# Changes to a minibinder against the AbiEi antitoxin

The target was the bacterial transcriptional regulator AbiEi, a type IV antitoxin.

Target sequence: MSLQDSTQGYILSSPRTVFTLPSIIVDTREKDMSKLTKRLHYYKKKGVLRSLRKGLYAKWDYNEQEVACSLYTPCYLSLEYVLQRAGVIFQYDECLTCVSYLSREILVDNKNYSYRKAKSAILLNRKGIINQDNINIASPERAFLDTVYLYPHFYFDYPDILNKEKIMELLPIYENKEMEKRVIRILE

Starting binder: MSEEARDLIRQFERYAKKTDVVMELRRKTSDKGDRKLLRELAEQLEQTKKALLKMLRELARREQ

A model of the two together, with the target as the first chain:
Amino acid sequence: MSLQDSTQGYILSSPRTVFTLPSIIVDTREKDMSKLTKRLHYYKKKGVLRSLRKGLYAKWDYNEQEVACSLYTPCYLSLEYVLQRAGVIFQYDECLTCVSYLSREILVDNKNYSYRKAKSAILLNRKGIINQDNINIASPERAFLDTVYLYPHFYFDYPDILNKEKIMELLPIYENKEMEKRVIRILE
Amino acid sequence: MSEEARDLIRQFERYAKKTDVVMELRRKTSDKGDRKLLRELAEQLEQTKKALLKMLRELARREQ
Repeated sequence: MSLQDSTQGYILSSPRTVFTLPSIIVDTREKDMSKLTKRLHYYKKKGVLRSLRKGLYAKWDYNEQEVACSLYTPCYLSLEYVLQRAGVIFQYDECLTCVSYLSREILVDNKNYSYRKAKSAILLNRKGIINQDNINIASPERAFLDTVYLYPHFYFDYPDILNKEKIMELLPIYENKEMEKRVIRILE
Repeated sequence: MSEEARDLIRQFERYAKKTDVVMELRRKTSDKGDRKLLRELAEQLEQTKKALLKMLRELARREQ
């Protein structure tokens, strides 16, 4: 079986839509970079893959959430991105917002990805985080709490739609009494 | 050992493996452009490994 067939089969059979070059190298057991480069160029010409940036490839109709979770790891989607999709805020910014180990803004394929640093105790706590394949995304309640913690003066348009019991369950993650007072005030 | 610590160790091991494989491939590569790309990829993976290791140290301190 040719190496081209193996790599193409790997990409096409995968439920993922975004691939890092190191992952391709490892998962296909690539041993010849020159041949890999030629195959990737060929797949780009065939429309099988796009190059989103150096070392990052995607299927034509890729999932932006996979990009967000591939650029800086560990991370999870949260903050305004999740809150807007849940109807908690009415902001219409098309930025994908994440919590991670660093703060960074980056433009990829004309879409904005934003990362806010949180300490390890918050970042690594899996409560309220939905993990599926290569995507990590906060529940609306977890995203609300992340936002209150990172942006103490943030204004929420519709916090009443959030599940108060879930919020109180998640609050201990942050170990912060002043934040608890802010949360209670917001949900009054 | 906490579940968070186990997850961090698994992530670190995955990135360590990726780094080793990328560097091994680089050693077998003669094209200057490809060698530069592989080095840059390995440097990015090292940044992630360092971040994961720092988090592991912080978590170990909290659990003492």

All structures and binding outcomes here were computed predictions, not measurements.

## Arg26 to leucine, Thr48 to aspartate

With leucine in place of Arg26 and aspartate in place of Thr48, the model predicted impaired binding. Binder position 26 had no steady contact either way. Asp48 kept threonine's packing on target Thr73 and added hydrogen bonds to its backbone and to Tyr101, while binder Leu25 lost target Met33. The new bonds left the decline unexplained, and the starting design remained the parent.

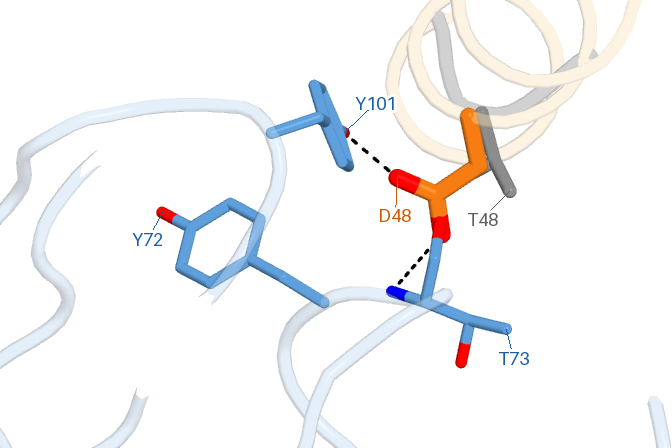
Aspartate in place of Thr48 near target Tyr72, Thr73 and Tyr101, with the old side chain gray, the new one orange and target residues blue. Throughout, dashed lines are the polar contacts of just the one model drawn; the discussion ignores those that don't recur across predictions.

## Lys18 to valine, Leu25 to phenylalanine

Per the model, valine in place of Lys18 with phenylalanine in place of Leu25 severely impaired recognition. Val18 still touched target Val26 but could not make lysine's hydrogen bond to Ser23. Phe25 extended leucine's contacts to target Glu30 and Leu36, and binder Tyr15 lost its bond to target Thr73. The lost bonds or the ring's bulk may have been costly; neither change was kept.

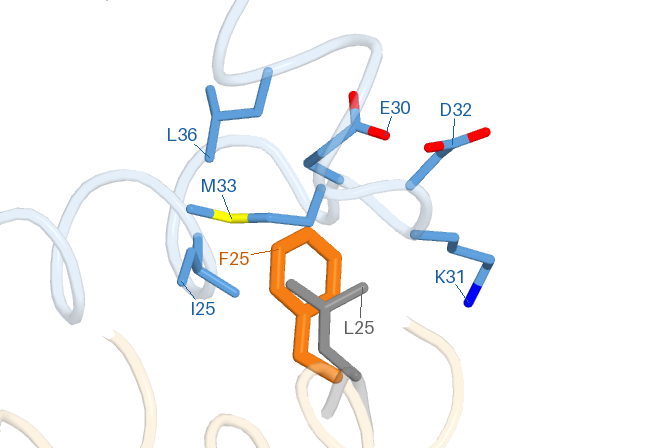
Phenylalanine in place of Leu25 among target Ile25, Glu30, Lys31, Asp32, Met33 and Leu36.

## Arg14 to glutamine, Thr48 to aspartate

Adding glutamine in place of Arg14 and aspartate in place of Thr48 was expected to tighten binding. Position 14 had no steady contact before or after. Asp48 again bonded to target Tyr101 and the Thr73 backbone, plausible partners for a carboxylate, and binder Gln47 also bonded to Tyr101. Since Asp48 had appeared in a weaker candidate too, its companion change seemed to matter. Both changes entered the parent.

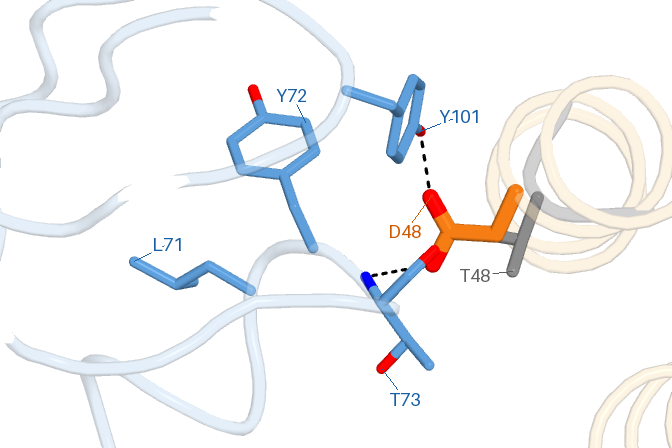
Aspartate in place of Thr48 beside target Leu71, Tyr72, Thr73 and Tyr101.

## Lys17 to glutamate, Val21 to alanine

Given glutamate in place of Lys17 and alanine in place of Val21, the binder was predicted to bind more readily. Glu17 packed on target Val26, which lysine had only grazed, while Ala21 largely gave up valine's contact there. Binder Lys18 traded its hydrogen bond to target Ser23 for packing on Pro22 and Ser23. The first helix may have settled better, though neither change could be credited alone. Both were carried forward.

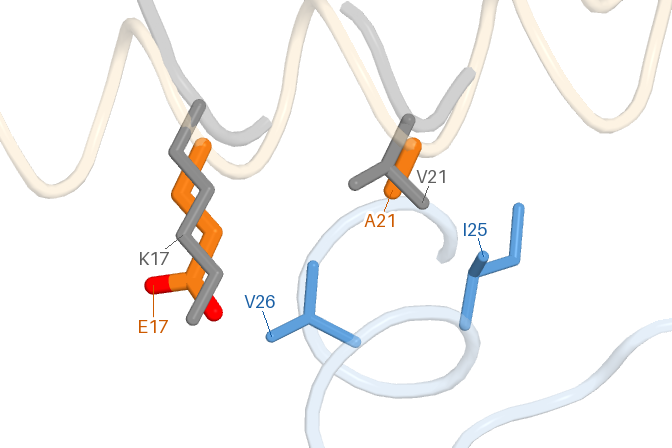
Alanine in place of Val21 and glutamate in place of Lys17 near target Ile25 and Val26.

## Glu4 to tryptophan, Leu38 to phenylalanine

For tryptophan in place of Glu4 with phenylalanine in place of Leu38, the model indicated greatly impaired binding. Trp4 still lay against target Arg126, without glutamate's complementary charge. Phe38 still met target Met33, but binder Thr29 lost that contact and Leu25 lost target Asp32, suggesting crowding. The parent stood.

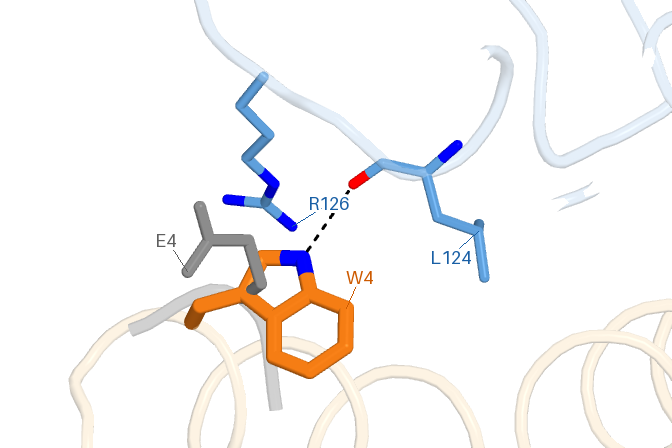
Tryptophan in place of Glu4 near target Leu124 and Arg126.

## Ala51 to phenylalanine

According to the model, phenylalanine in place of Ala51 probably impaired recognition. The ring reached beyond alanine's partner, target Tyr101, to Pro74 and Leu123, but binder Arg62 lost its salt bridge to target Glu175. A large residue may have disturbed the seating of the second helix, and alanine was retained.

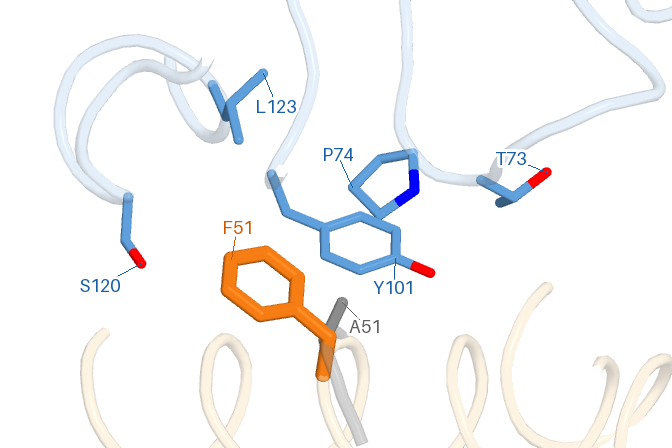
Phenylalanine in place of Ala51 among target Thr73, Pro74, Tyr101, Ser120 and Leu123.

## Asp48 to phenylalanine, Met55 to serine

Introducing phenylalanine in place of Asp48 and serine in place of Met55 was expected to weaken binding. Phe48 packed on target Tyr72, Thr73 and Tyr101 but forfeited aspartate's hydrogen bonds. Ser55 bonded to target Ser120 yet lost methionine's nonpolar contacts with Pro74 and Leu123. Either loss could have accounted for the result, and the pair was dropped.

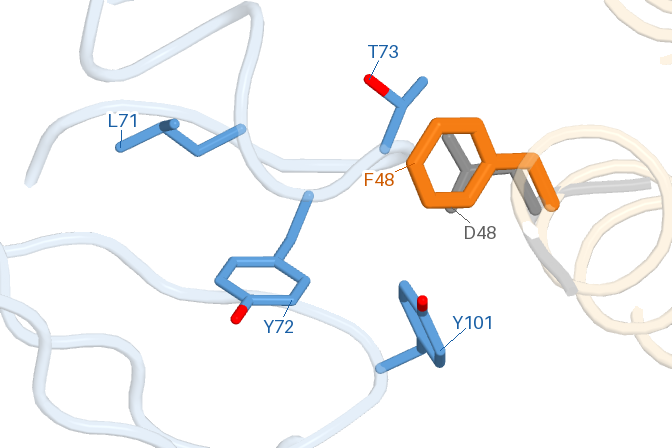
Phenylalanine in place of Asp48 beside target Leu71, Tyr72, Thr73 and Tyr101.

## Leu38 to phenylalanine, Leu52 to valine

Carrying phenylalanine in place of Leu38 and valine in place of Leu52, the binder was predicted to bind far less readily. Phe38 added target Ile25 to its Met33 contact, while binder Leu25 lost Met33. The shorter Val52 scarcely reached target Pro74, leucine's former partner. A second steep decline with Phe38 cast suspicion on the ring, though it was never tested alone. The parent was unchanged.

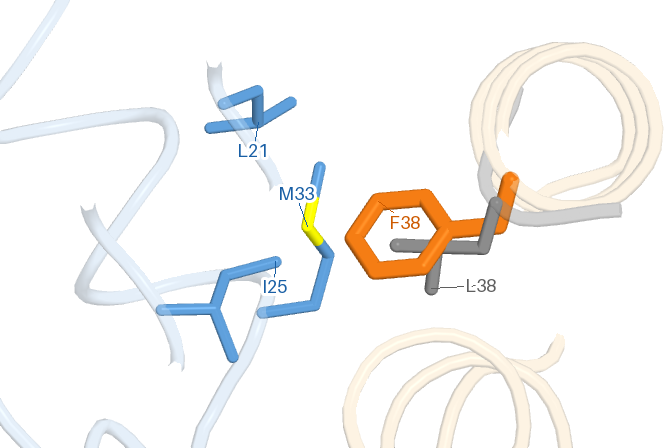
Phenylalanine in place of Leu38 near target Leu21, Ile25 and Met33.

## Leu41 to glutamate, Arg62 to valine

Modelling glutamate in place of Leu41 with valine in place of Arg62 gave impaired binding. Glu41 kept leucine's contacts with target Leu21 and Pro22, but set a charge against nonpolar side chains. Val62 gave up the salt bridge to target Glu175. Both were plausible costs, and neither change was kept.

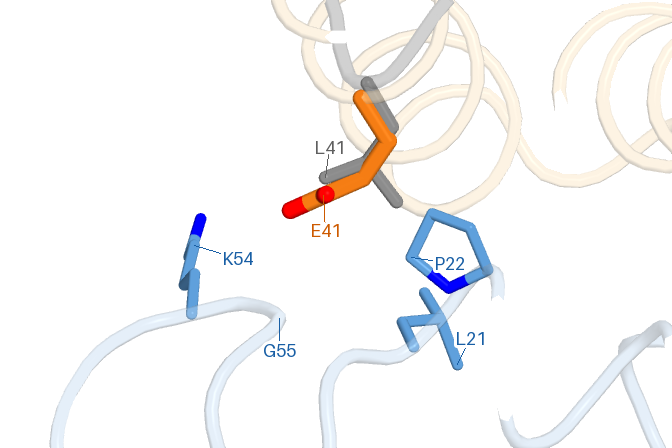
Glutamate in place of Leu41 near target Leu21, Pro22, Lys54 and Gly55.

## Glu4 to arginine, Lys54 to arginine

Per the model, arginine in place of both Glu4 and Lys54 of the binder probably impaired recognition. Arg4 lost glutamate's contact with target Arg126, perhaps through charge repulsion. Binder position 54 stayed marginal, brushing target Tyr101 instead of Ser120. The candidate was set aside.

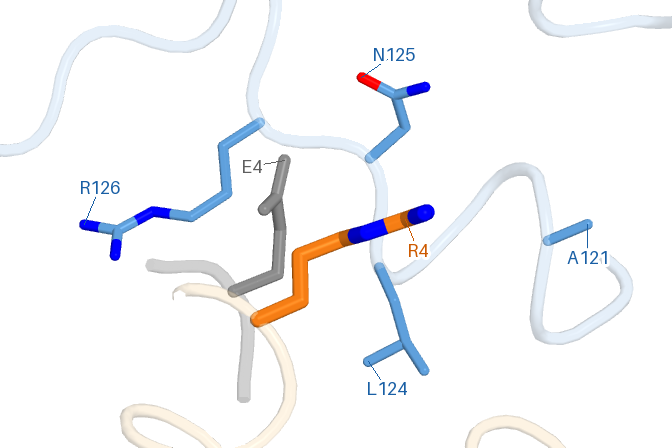
Arginine in place of Glu4 near target Ala121, Leu124, Asn125 and Arg126.

## Glu40 to tyrosine

Adding tyrosine in place of Glu40 was expected to make little difference to binding. Packing against target Lys54 replaced a salt bridge to it, suggesting that the charge pair was dispensable or that the ring compensated. The parent kept glutamate.

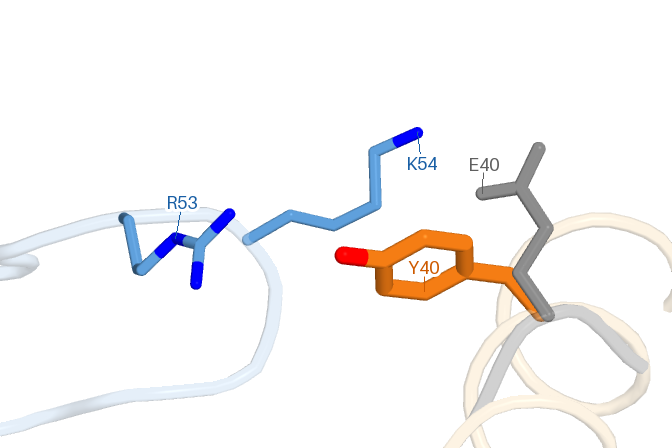
Tyrosine in place of Glu40 beside target Arg53 and Lys54.

## Gln11 to tyrosine, Glu17 to aspartate

With tyrosine in place of Gln11 and aspartate in place of Glu17, the binder was predicted to bind less readily. Tyr11 packed on target Thr73 and Pro74, where glutamine had only skimmed Thr73. The shorter Asp17 nearly lost target Val26, and aspartate also suits helices less well. Either change could have been responsible, and both were discarded.

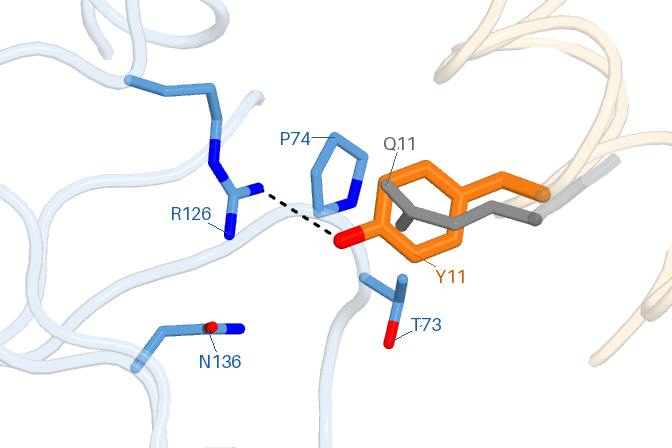
Tyrosine in place of Gln11 near target Thr73, Pro74, Arg126 and Asn136.

## Leu37 to glutamate

The model's result for glutamate in place of Leu37 was severely impaired binding. Both residues packed on target Lys54, but no salt bridge appeared, and binder Thr29 lost target Met33. The position probably needed a nonpolar surface against the lysine's hydrocarbon stem, despite the positive charge nearby. Leucine stayed.

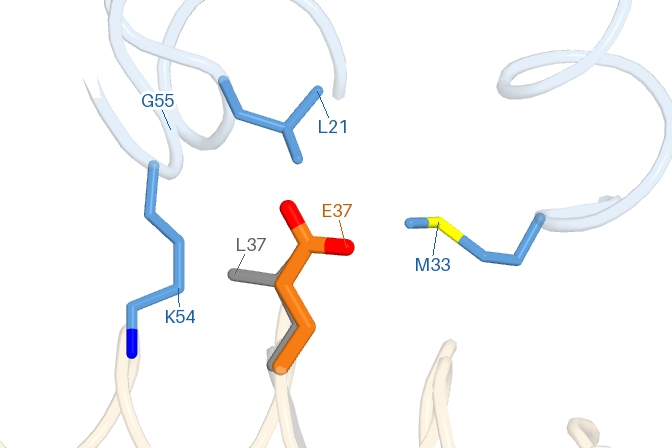
Glutamate in place of Leu37 among target Leu21, Met33, Lys54 and Gly55.

## Asp34 to tyrosine, Leu38 to arginine

In the model, tyrosine in place of Asp34 with arginine in place of Leu38 greatly impaired recognition. Both original residues had packed on target Met33; Tyr34 instead met Leu21 and Thr37, and Arg38 found no steady partner. The binder shifted, and its Tyr15 lost target Thr73, suggesting that the Met33 contacts had helped fix its orientation. The pair was dropped.

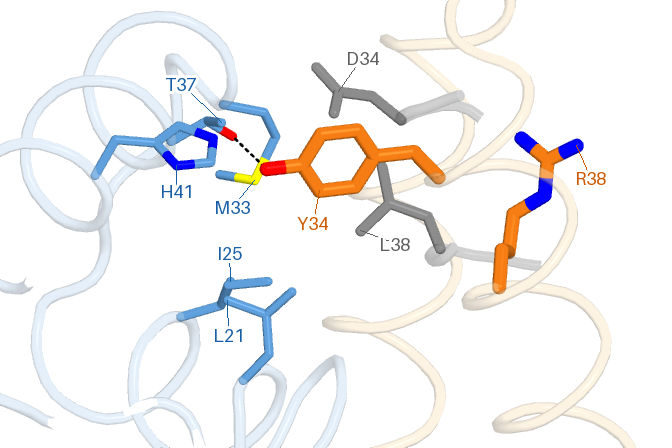
Tyrosine in place of Asp34 and arginine in place of Leu38 near target Leu21, Ile25, Met33, Thr37 and His41.

## Glu3 to methionine, Leu25 to valine

Introducing methionine in place of Glu3 and valine in place of Leu25 was expected to leave binding much the same. Met3 gave up only a faint contact with target Arg126. Val25 kept target Ile25, Lys31 and Met33 but lost Asp32, while binder Glu24 gained a possibly compensating salt bridge to Lys31. The parent stood.

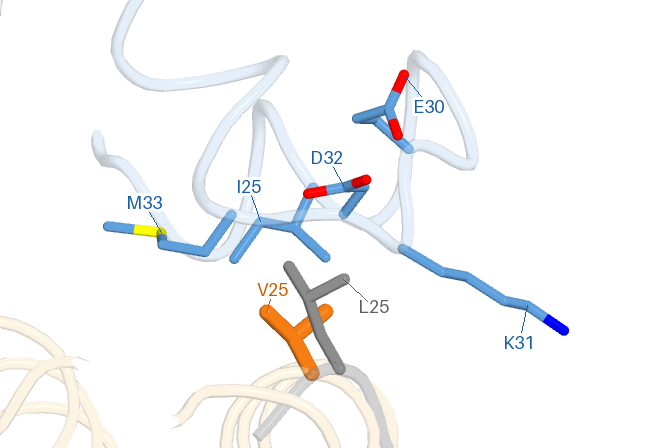
Valine in place of Leu25 beside target Ile25, Glu30, Lys31, Asp32 and Met33.

## Thr29 to serine, Leu52 to isoleucine

Given serine in place of Thr29 and isoleucine in place of Leu52, the binder was predicted to bind about as before. Ser29, in the binder's loop, loosened the contact with target Met33. Ile52 preserved leucine's packing on target Pro74, as befitted a nonpolar residue of equal size. Neither was carried forward.

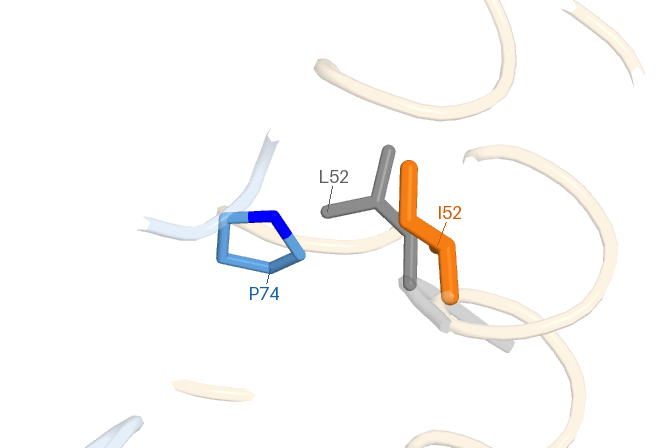
Isoleucine in place of Leu52 against target Pro74.

## Glu17 to tryptophan

For tryptophan in place of Glu17, the model indicated impaired binding. Despite its size, tryptophan made no steady contact where glutamate had packed on target Val26, and binder Lys18 lost target Pro22. Fit appeared to matter more than hydrophobicity here, and glutamate was retained.

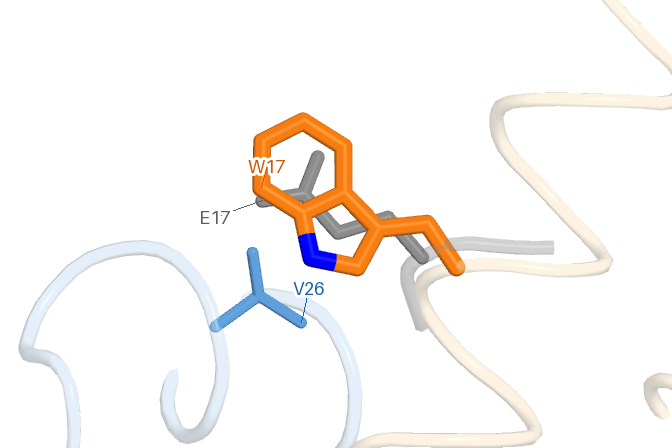
Tryptophan in place of Glu17 near target Val26.

## Tyr15 to glutamine

Per the model, glutamine in place of Tyr15 probably enhanced recognition. Gln15 still packed on target Thr73, without tyrosine's hydrogen bond. Binder Gln11 now also packed there, while Gln44 and the Asp48 backbone gained hydrogen bonds to target Tyr101. Removing the ring may have let both helices sit closer. The change was kept.

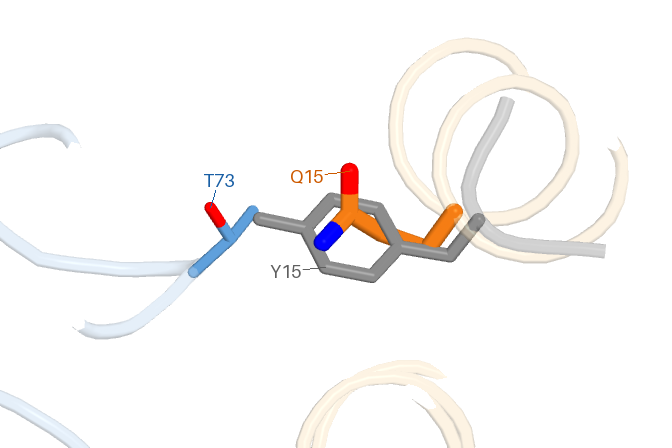
Glutamine in place of Tyr15 beside target Thr73.

## The resulting binder

This last candidate was the best overall, with far better predicted binding than the start and a confidently modelled interface. It carried Gln14, Gln15, Glu17, Ala21 and Asp48.

Final binder: MSEEARDLIRQFEQQAEKTDAVMELRRKTSDKGDRKLLRELAEQLEQDKKALLKMLRELARREQ

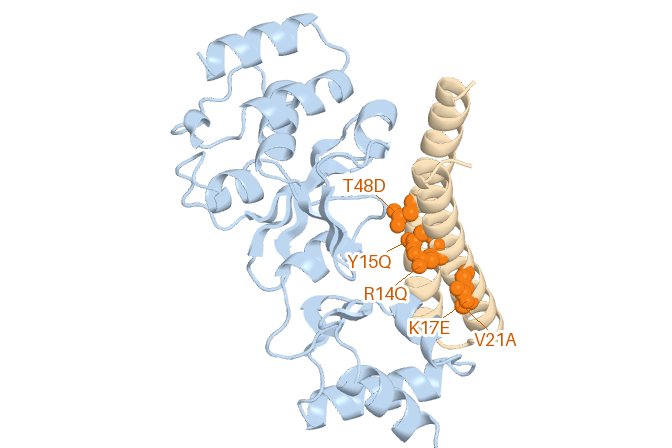
The final complex, with the target pale blue, the binder pale orange and side chains differing from the start as orange spheres.

## What the predictions favored

The predictions favored aliphatic residues over the target's Leu21, Pro22, Ile25, Met33 and Lys54: leucine at binder positions 37, 38 and 41, and leucine or valine at 25. Farther along, binder Met55 and leucine or isoleucine at 52 covered target Pro74, with Met55 also reaching Leu123 and Leu124.

Around target Thr73 and Tyr101, they favored polar residues of modest size, binder Gln15, Gln44 and Asp48, with a small Ala51 alongside. The best design also set Glu17 against target Val26, Glu4 near target Arg126 and Arg62 opposite target Glu175.

The clearest things to avoid, each tested singly, were glutamate at binder position 37, phenylalanine at 51 and tryptophan at 17. Paired changes also argued against bulk at 25 and 38, charge at 38 and 41, and loss of the acid at 4. New aromatic rings often added contacts, but no candidate that introduced one improved predicted binding.